# Design review: a minibinder for a Parcubacteria restriction endonuclease domain-containing protein

The target is a restriction endonuclease domain-containing protein from an unclassified member of the Parcubacteria group.

Target sequence, possibly a single domain of the protein: MSRRHDQYTIHLMRQGELRTETAAPGGQGMLMRRPSLDLWIHDRVAATVAAQAVGYAAYTNIGGHHSMCLTGSFREVSPDVVICDPESFLVDHVVEVEVEDTIQPDTAQRWLDIARAIQGRGVFWILVQPSAIASARQLCDAAGIAAHIGTWSINGDTITITWPVPLRAAPVRH

Starting binder sequence: DAVTATPNDDGTLTLSFLLGILERGENYAFIIRDRDTGDVYFVPVRLGAEHDPDERNDVRIDEDPRRRPPVYVEITD

The two are predicted to dock like this:
């Protein structure tokens, strides 16, 4: 009876602007600011995730290379890391890495597309900076996205991934 | 109600909200989820001008959310 008056849920989120100061040679500096550094960090975090998937067949979709795409309802998606059972090649885990300190609306559309593509066949993970956990949780709740939220951090050359629960949804190999 | 979403007869959706919920110059996004269909609408919005906080703004959403990126809404008056 009362379900009709609750047909739409509405959330308002403040968006920040992602803008960083990066030194850029020449007169084309605007194009070289944060995106190049962010892409480098993003790809290193994704590669670290894949390297930590011991006992799995892990694939990355970074650096303009798309190794493993998933078919969604309306479009093909390329999550940053696809982690498969090594024998069956079924998708066990999908990981998205976000390096921005502020989550944009179009990022949520990508997360939603990925979540729809895996439809409970695998576990969806979103890795953010520690300062962005609350924003990511709020956005997932608002959009109805079922995902585990973990963090990445970088100190010098060391990347640390903090998983909210262990990756091992598959049989224990260790 | 400070924010409402109402389906229109032509299949579009009207988002209505009080301007007082926005700080001028700040970027926001409305996230609207249809619980019956699972459709999600993203409406980025920005208030660019001084206004009466009790004034309402209506946005008609006439695009399939599954096929188009969010439409930016800037309120200048």
């Amino acid at each position: 009876m009362s379900r009709r008056h609750d047909q739409y849920t509405i959330h308002l989120m403040r968006q920040g602007e992602l803008r960083t100061e990066t030194a850029a040679p020449g007169g084309q500096g605007m194009l070289m600011r944060r995106p190049s550094l962010d892409l480098w960090i993003h790809d290193r975090v994704a590669a670290t995730v894949a390297a930590q998937a011991v006992g799995y067949a892990a694939y990355t979709n970074i650096g303009g290379h798309h190794s493993m795409c998933l078919t969604g309802s309306f479009r093909e998606v390329s999550p940053d890391v696809v982690i498969c059972d090594p024998e069956s090649f079924l998708v066990d885990h999908v990981v998205e890495v976000e390096v921005e300190d502020t989550i944009q609306p179009d990022t949520a559309q990508r997360w939603l597309d990925i979540a729809r593509a895996i439809q409970g066949r695998g576990v969806f993970w979103i890795l953010v900076q520690p300062s962005a956990i609350a924003s990511a949780r709020q956005l997932c709740d608002a959009a109805g996205i079922a995902a585990h939220i973990g963090t990445w951090s970088i100190n010098g050359d060391t990347i640390t991934i903090t998983w909210p629960v262990p990756l091992r949804a598959a049989p224990v190999r260790h | 109600d400070a924010v409402t979403a109402t389906p229109n007869d032509d299949g579009t959706l009207t988002l209505s909200f009080l301007l007082g919920i926005l700080e001028r110059g700040e970027n926001y996004a409305f996230i609207i989820r249809d619980r019956d269909t699972g459709d999600v609408y993203f409406v980025p919005v920005r208030l660019g001008a001084e206004h009466d906080p009790d004034e309402r703004n209506d946005v008609r959403i006439d695009e399939d959310p599954r096929r188009r990126p969010p439409v930016y809404v800037e309120i200048t008056d």

All structures and binding effects described here are model predictions, and experiments could show something different.

## The central strand and its flanks

The first mutant changes binder valine 3 to tryptophan, glutamate 23 to tryptophan and isoleucine 31 to threonine. In the starting design, Val3 rests on target Ile10 and Glu23 forms a salt bridge with target Arg14. Ile31 pairs its backbone with target His11 while its side chain lies against Met13, Leu139 and Ala142.

Predicted affinity falls steeply, and the starting design remains the current lead. The mutant cannot be placed reliably on the target. A polar threonine in a hydrophobic patch, a lost salt bridge and the bulk of the tryptophans could each contribute.

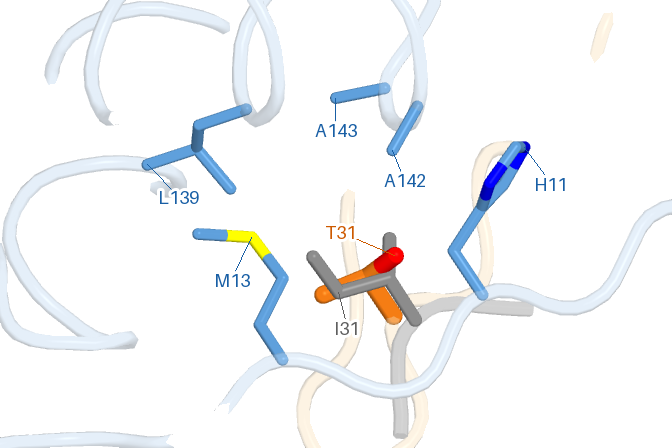
Isoleucine 31 to threonine, overlaid on the starting pose, with the old side chain in gray, the new one in orange and target His11, Met13, Leu139, Ala142 and Ala143 in blue. Each close-up shows one of several predicted models, with close polar atoms joined by dashes; the description keeps to bonds found in a majority of the models.

The next mutant takes binder isoleucine 21 to glycine and phenylalanine 30 to methionine. Both original residues press against target Leu12, Ile21 from a loop and Phe30 from the central third strand. The pair is predicted to weaken binding and is dropped. No dependable bound arrangement emerges, but removing one side chain and making the other more flexible plausibly leaves Leu12 less well covered.

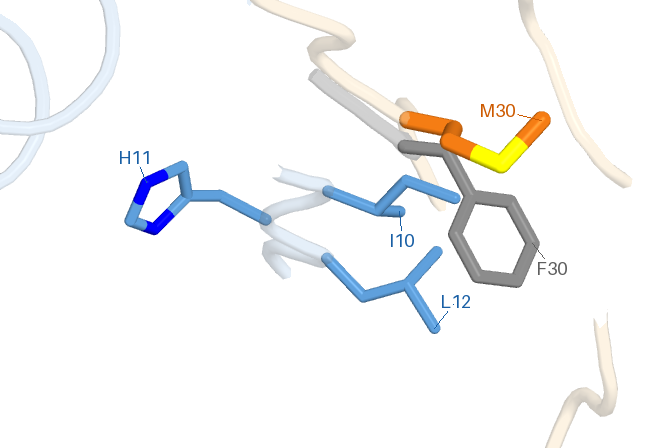
Phenylalanine 30 to methionine, beside target Ile10, His11 and Leu12.

Further along that strand, binder arginine 33 is changed to glutamine. Arg33 shares a backbone hydrogen bond with target Thr9 and touches Gly144. The substitution is predicted to be neutral and is not kept. Gln33 retains the backbone bond, although the binder shifts and loses packing against target Thr9, Leu112 and Ala142. The preserved strand pairing may be why the change is tolerated.

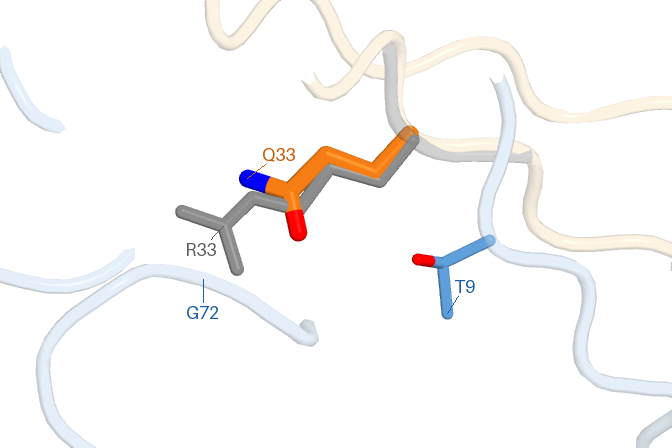
Arginine 33 to glutamine near target Thr9 and Gly72, with the earlier binder overlaid on the new pose.

Glutamate 63 to arginine reverses the charge of a binder loop residue that has no consistent contact with the target. Predicted affinity is about the same, so the current lead stands. Arg63 only grazes target Gln7 and Tyr8, probably too lightly to matter. Elsewhere, the salt bridge from binder Glu26 to target Arg14 disappears at no evident cost.

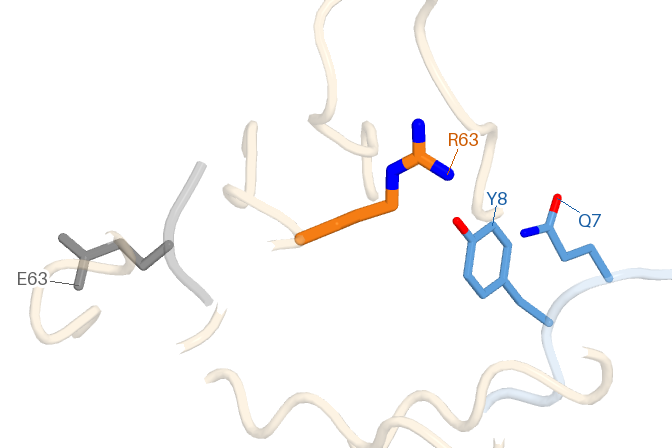
Glutamate 63 to arginine near target Gln7 and Tyr8, with the earlier binder overlaid on the new pose.

At the entrance to the central strand, binder asparagine 27 is changed to glutamine. Asn27 lies against target Gln15, and their backbones are hydrogen bonded. This mutant is neither a better nor a poorer predicted binder, and Asn27 stays. Gln27 keeps both interactions, as might be expected of a similar amide. The bridge from binder Glu26 to target Arg14 is again lost, along with the contact between binder Ala29 and target Pro105.

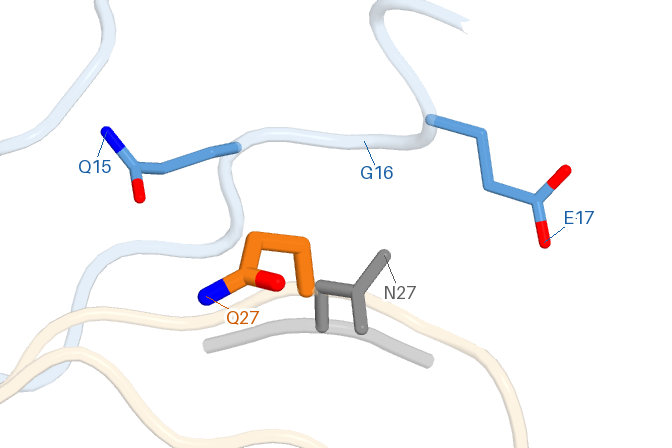
Asparagine 27 to glutamine, alongside target Gln15, Gly16 and Glu17.

## The strands facing target Tyr8, Ile10 and Gln15

Binder valine 3 to leucine is combined with leucine 13 to tryptophan. Val3 contacts target Ile10, and Leu13 contacts the ring of target Tyr8. The combination is predicted to destabilize the complex severely and is discarded. The binder's position becomes uncertain. Both side chains grow, so crowding of a closely fitted surface is a reasonable guess, though either substitution could be responsible.

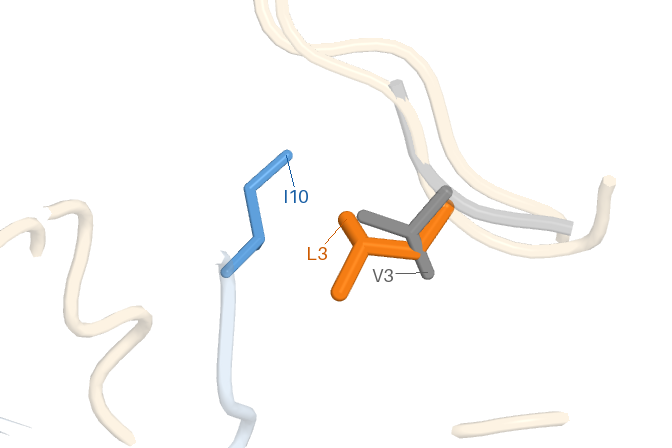
Valine 3 to leucine, next to target Ile10.

On the same face, another mutant changes binder alanine 5 to glycine and leucine 13 to methionine. Ala5 sits against target Tyr8 and Ile10, and Leu13 against Tyr8. Predicted binding is essentially unchanged, and neither substitution is adopted.

Gly5 hardly reaches its former partners, while Met13 maintains the contact with Tyr8. Binder Leu15 and Phe30 now meet target Ile10, and binder Pro7 meets target Gln7. These additions may offset the missing methyl group, and a flexible side chain of about leucine's size appears to fit at position 13.

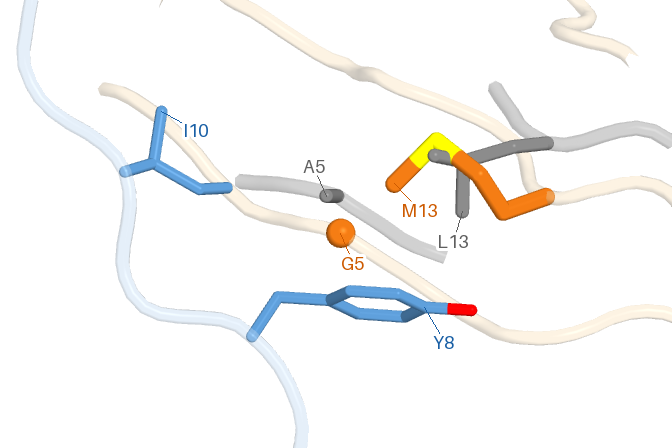
Alanine 5 to glycine and leucine 13 to methionine, with target Tyr8 and Ile10.

The following mutant changes binder alanine 29 to valine, tyrosine 41 to histidine and proline 44 to tyrosine. Ala29 pairs with the backbone of target Met13 and touches Gln15 and Pro105. On the binder's fourth strand, Tyr41 makes no lasting target contact and Pro44 just brushes Gln15. Predicted affinity rises, and this mutant becomes the current lead with all three substitutions.

Val29 keeps the backbone bond, His41 stays clear of the target, and Tyr44 lightly touches target Gln15, Asp106 and Gln109. Binder Ile31 also gains a contact with target Ala143. Valine and tyrosine generally suit β-strands better than alanine and proline, so a better-formed sheet may underlie the gain, but no single substitution can be credited.

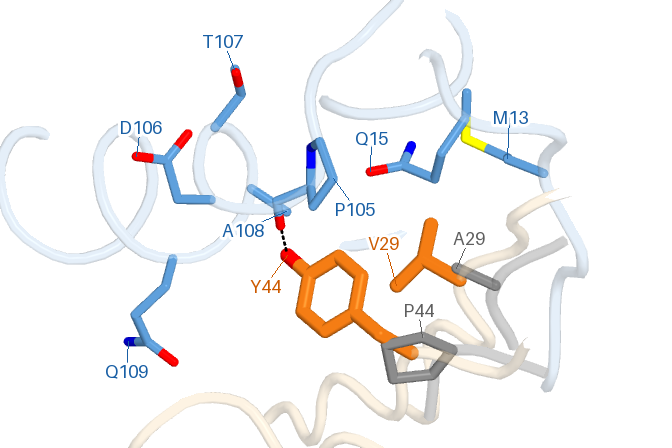
Alanine 29 to valine and proline 44 to tyrosine, with target Met13, Gln15 and Pro105 through Gln109.

## The binder loops and the target's N-terminal segment

Binder arginine 68 to methionine removes a positive charge that lies close to target Arg116. The substitution is predicted to be deleterious, and Arg68 is retained. Met68 finds no regular partner, and packing is lost between binder Leu22 and target Leu12 and between binder Ile32 and target Ile10. Relieving charge repulsion would normally be expected to help, so the local contacts do not explain this result.

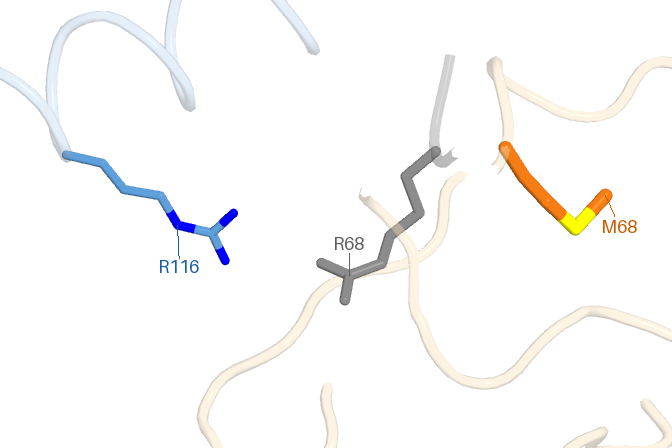
Arginine 68 to methionine, shown with target Arg116.

Just beyond the central strand, binder arginine 35 is changed to tyrosine. Arg35 hydrogen bonds to the backbone of target Asp6, pairs its own backbone with Gln7, and leans on Gln7 and Thr9. The change is predicted to strengthen binding, and Tyr35 joins the current lead.

The tyrosine keeps the Gln7 and Thr9 contacts and trades the Asp6 bond for a hydrogen bond and packing with target Arg4. Binder Glu26 loses its packing against target Arg14. An uncharged aromatic ring probably suits this segment, which carries both Arg3 and Arg4, better than another positive charge does.

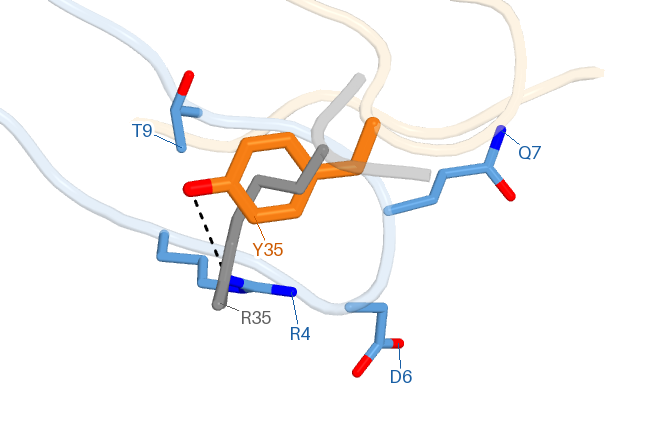
Arginine 35 to tyrosine, among target Arg4, Asp6, Gln7 and Thr9.

Another mutant takes binder aspartate 34 to asparagine, tyrosine 35 to arginine and arginine 68 to aspartate. Asp34 hydrogen bonds to target Gln7 and touches Tyr8, Tyr35 engages target Arg4, Gln7 and Thr9, and Arg68 now lies against target Arg75. The result is a poorer predicted binder, and the current lead is unchanged.

Asn34 contacts Gln7 and Tyr8 and hydrogen bonds to the latter. Arg35 gives up Arg4 and returns to target Asp6, while Asp68 forms no lasting contact despite its complementary charge. Undoing the tyrosine and again removing Arg68 are the likely costs, given the earlier single mutants, but the effect of Asn34 cannot be separated out.

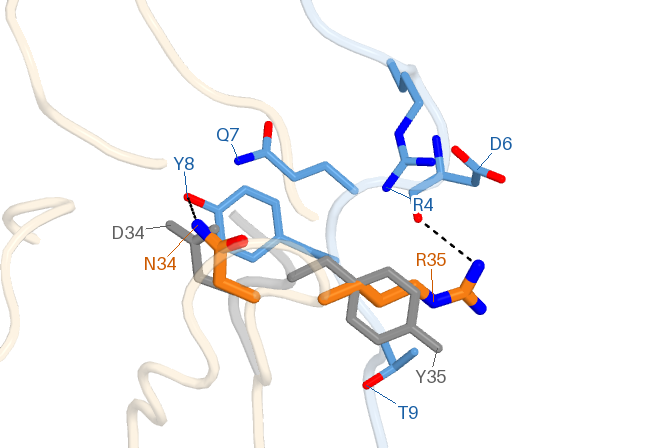
Tyrosine 35 to arginine and aspartate 34 to asparagine, with target Arg4 and Asp6 through Thr9.

Binder aspartate 1 to glutamine comes next, together with aspartate 39 to tryptophan and glutamate 63 to isoleucine. In the current lead, Asp1 forms a salt bridge with target Arg3 and touches His5. Asp39 skims target Arg116, and Glu63 hydrogen bonds to target Tyr8. Predicted affinity falls sharply, and none of the three is kept.

Neither Gln1 nor Trp39 holds a target contact, and Ile63 scarcely reaches Tyr8. Binder Tyr44 gains a hydrogen bond to the backbone of target Pro105, while binder Pro65 leaves target Phe74. Removing three acidic groups near an arginine-rich surface, with the loss of a salt bridge and a hydrogen bond, may account for the drop.

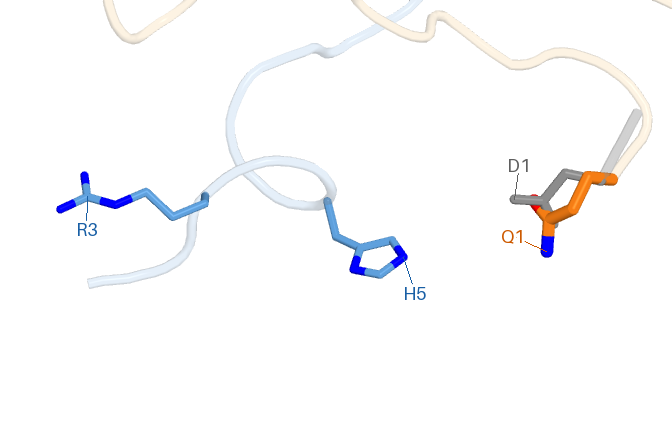
Aspartate 1 to glutamine, near target Arg3 and His5.

Binder aspartate 34 to asparagine is then paired with glutamate 63 to arginine. Asp34 hydrogen bonds to target Gln7 and rests on target Tyr8, which is also the hydrogen-bond partner of Glu63. Together the substitutions are predicted to stabilize the complex, and both enter the current lead.

Asn34 lies against Gln7 and Tyr8, and Arg63 only brushes Tyr8. Both original hydrogen bonds are gone, but binder Tyr35 exchanges its contact with target Thr9 for packing against Asp6 and a hydrogen bond to that residue's backbone. The benefit may come from this resettling of the loop. Arg63 alone was neutral, which hints at a role for Asn34, although that comparison involved an earlier lead.

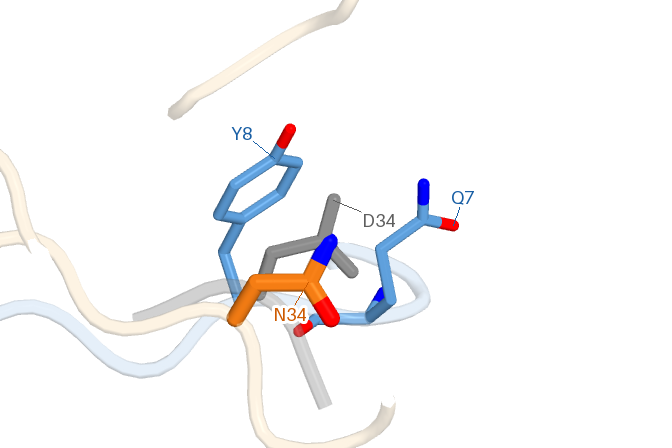
Aspartate 34 to asparagine, beside target Gln7 and Tyr8.

## The first strand and the patch around target Leu139

Binder threonine 4 to serine removes a methyl group from a first-strand residue that touches target His5. The substitution is predicted to be strongly deleterious, so Thr4 stays. Ser4 leaves His5 and makes only a glancing contact with target Ile10. Binder Asp1 loses its salt bridge to target Arg3, Tyr35 its contact with target Tyr8, and Pro65 its backbone hydrogen bond to target Arg75. Threonine's branched side chain may steady the strand and so help position these other contacts.

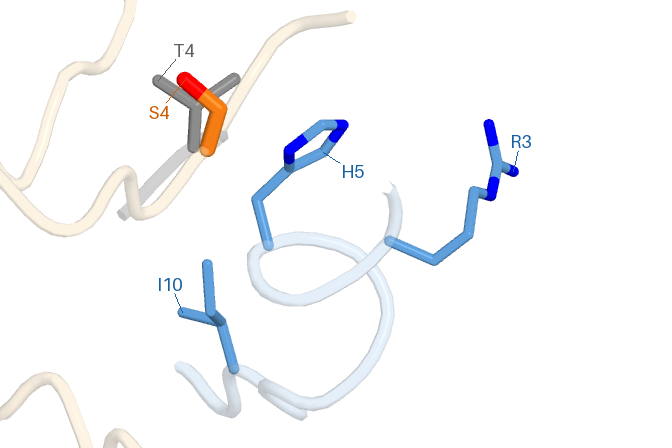
Threonine 4 to serine, with target Arg3, His5 and Ile10.

A further mutant changes binder isoleucine 31 to lysine and arginine 66 to glutamine. Ile31 pairs with the backbone of target His11 and nestles among Met13, Leu139, Ala142 and Ala143, while Arg66 rests on target Phe74. This is a far poorer predicted binder and is set aside. It has no reliable bound position to inspect. Placing a charge in the hydrophobic patch is the likeliest cause, consistent with the earlier mutant carrying Thr31, although position 31 is never changed alone.

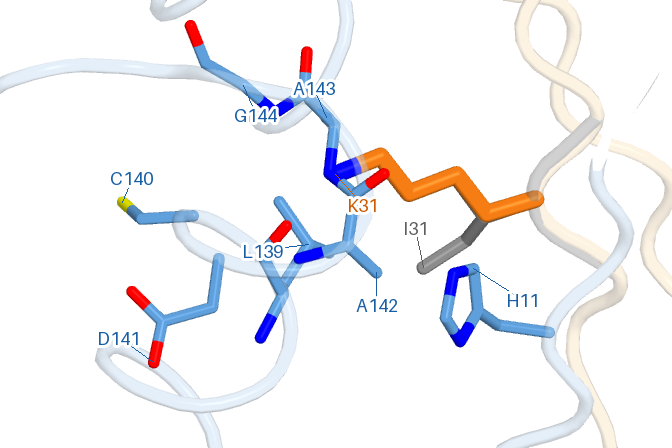
Isoleucine 31 to lysine, overlaid on the current lead's pose, with target His11 and Leu139 through Gly144.

## The interface as a whole

The best design overall is the lead that acquired aspartate 34 to asparagine and glutamate 63 to arginine. It also carries alanine 29 to valine, arginine 35 to tyrosine, tyrosine 41 to histidine and proline 44 to tyrosine. It is a far better predicted binder than the starting design, and its interface is modelled with confidence.

Final binder sequence: DAVTATPNDDGTLTLSFLLGILERGENYVFIIRNYDTGDVHFVYVRLGAEHDPDERNDVRIDRDPRRRPPVYVEITD

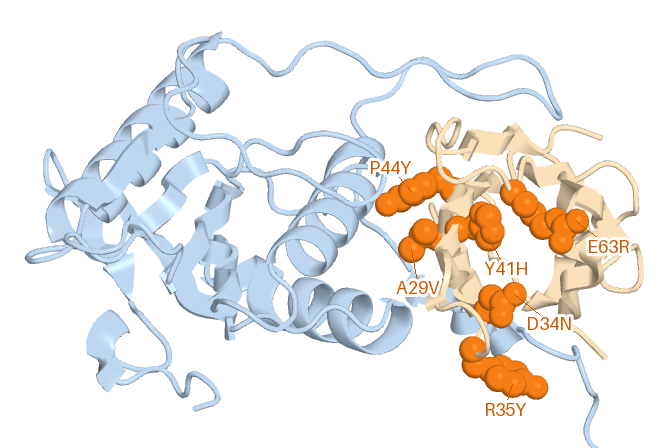
The final complex, with the target in pale blue, the binder in pale orange and the side chains that differ from the start as orange spheres.

The predictions favor a binder that pairs its backbone with target Gln7 through Gln15, here using positions 35, 33, 31, 29 and 27. Glutamine is tolerated at binder positions 27 and 33, where that pairing survives. Hydrophobic side chains surround the paired strands: binder Ile31 fills the patch formed by target Met13, Leu139, Ala142 and Ala143, and binder Ile21, Leu22 and Phe30 cover target Leu12. Small or medium nonpolar residues at binder positions 3, 5 and 13 meet target Tyr8 and Ile10.

At the edges, the clearest predicted preferences in the binder are threonine over serine at 4, tyrosine over arginine at 35 and arginine over methionine at 68. Val29, His41 and Tyr44 are favored as a group, as are Asn34 and Arg63. An acidic residue at position 1, facing target Arg3, also looks worth keeping.

The predictions argue against polar or charged residues at binder position 31, enlarging positions 3 and 13 together, thinning the cover over target Leu12, and removing several acidic residues at once. Each of these cautions rests on mutants with more than one substitution.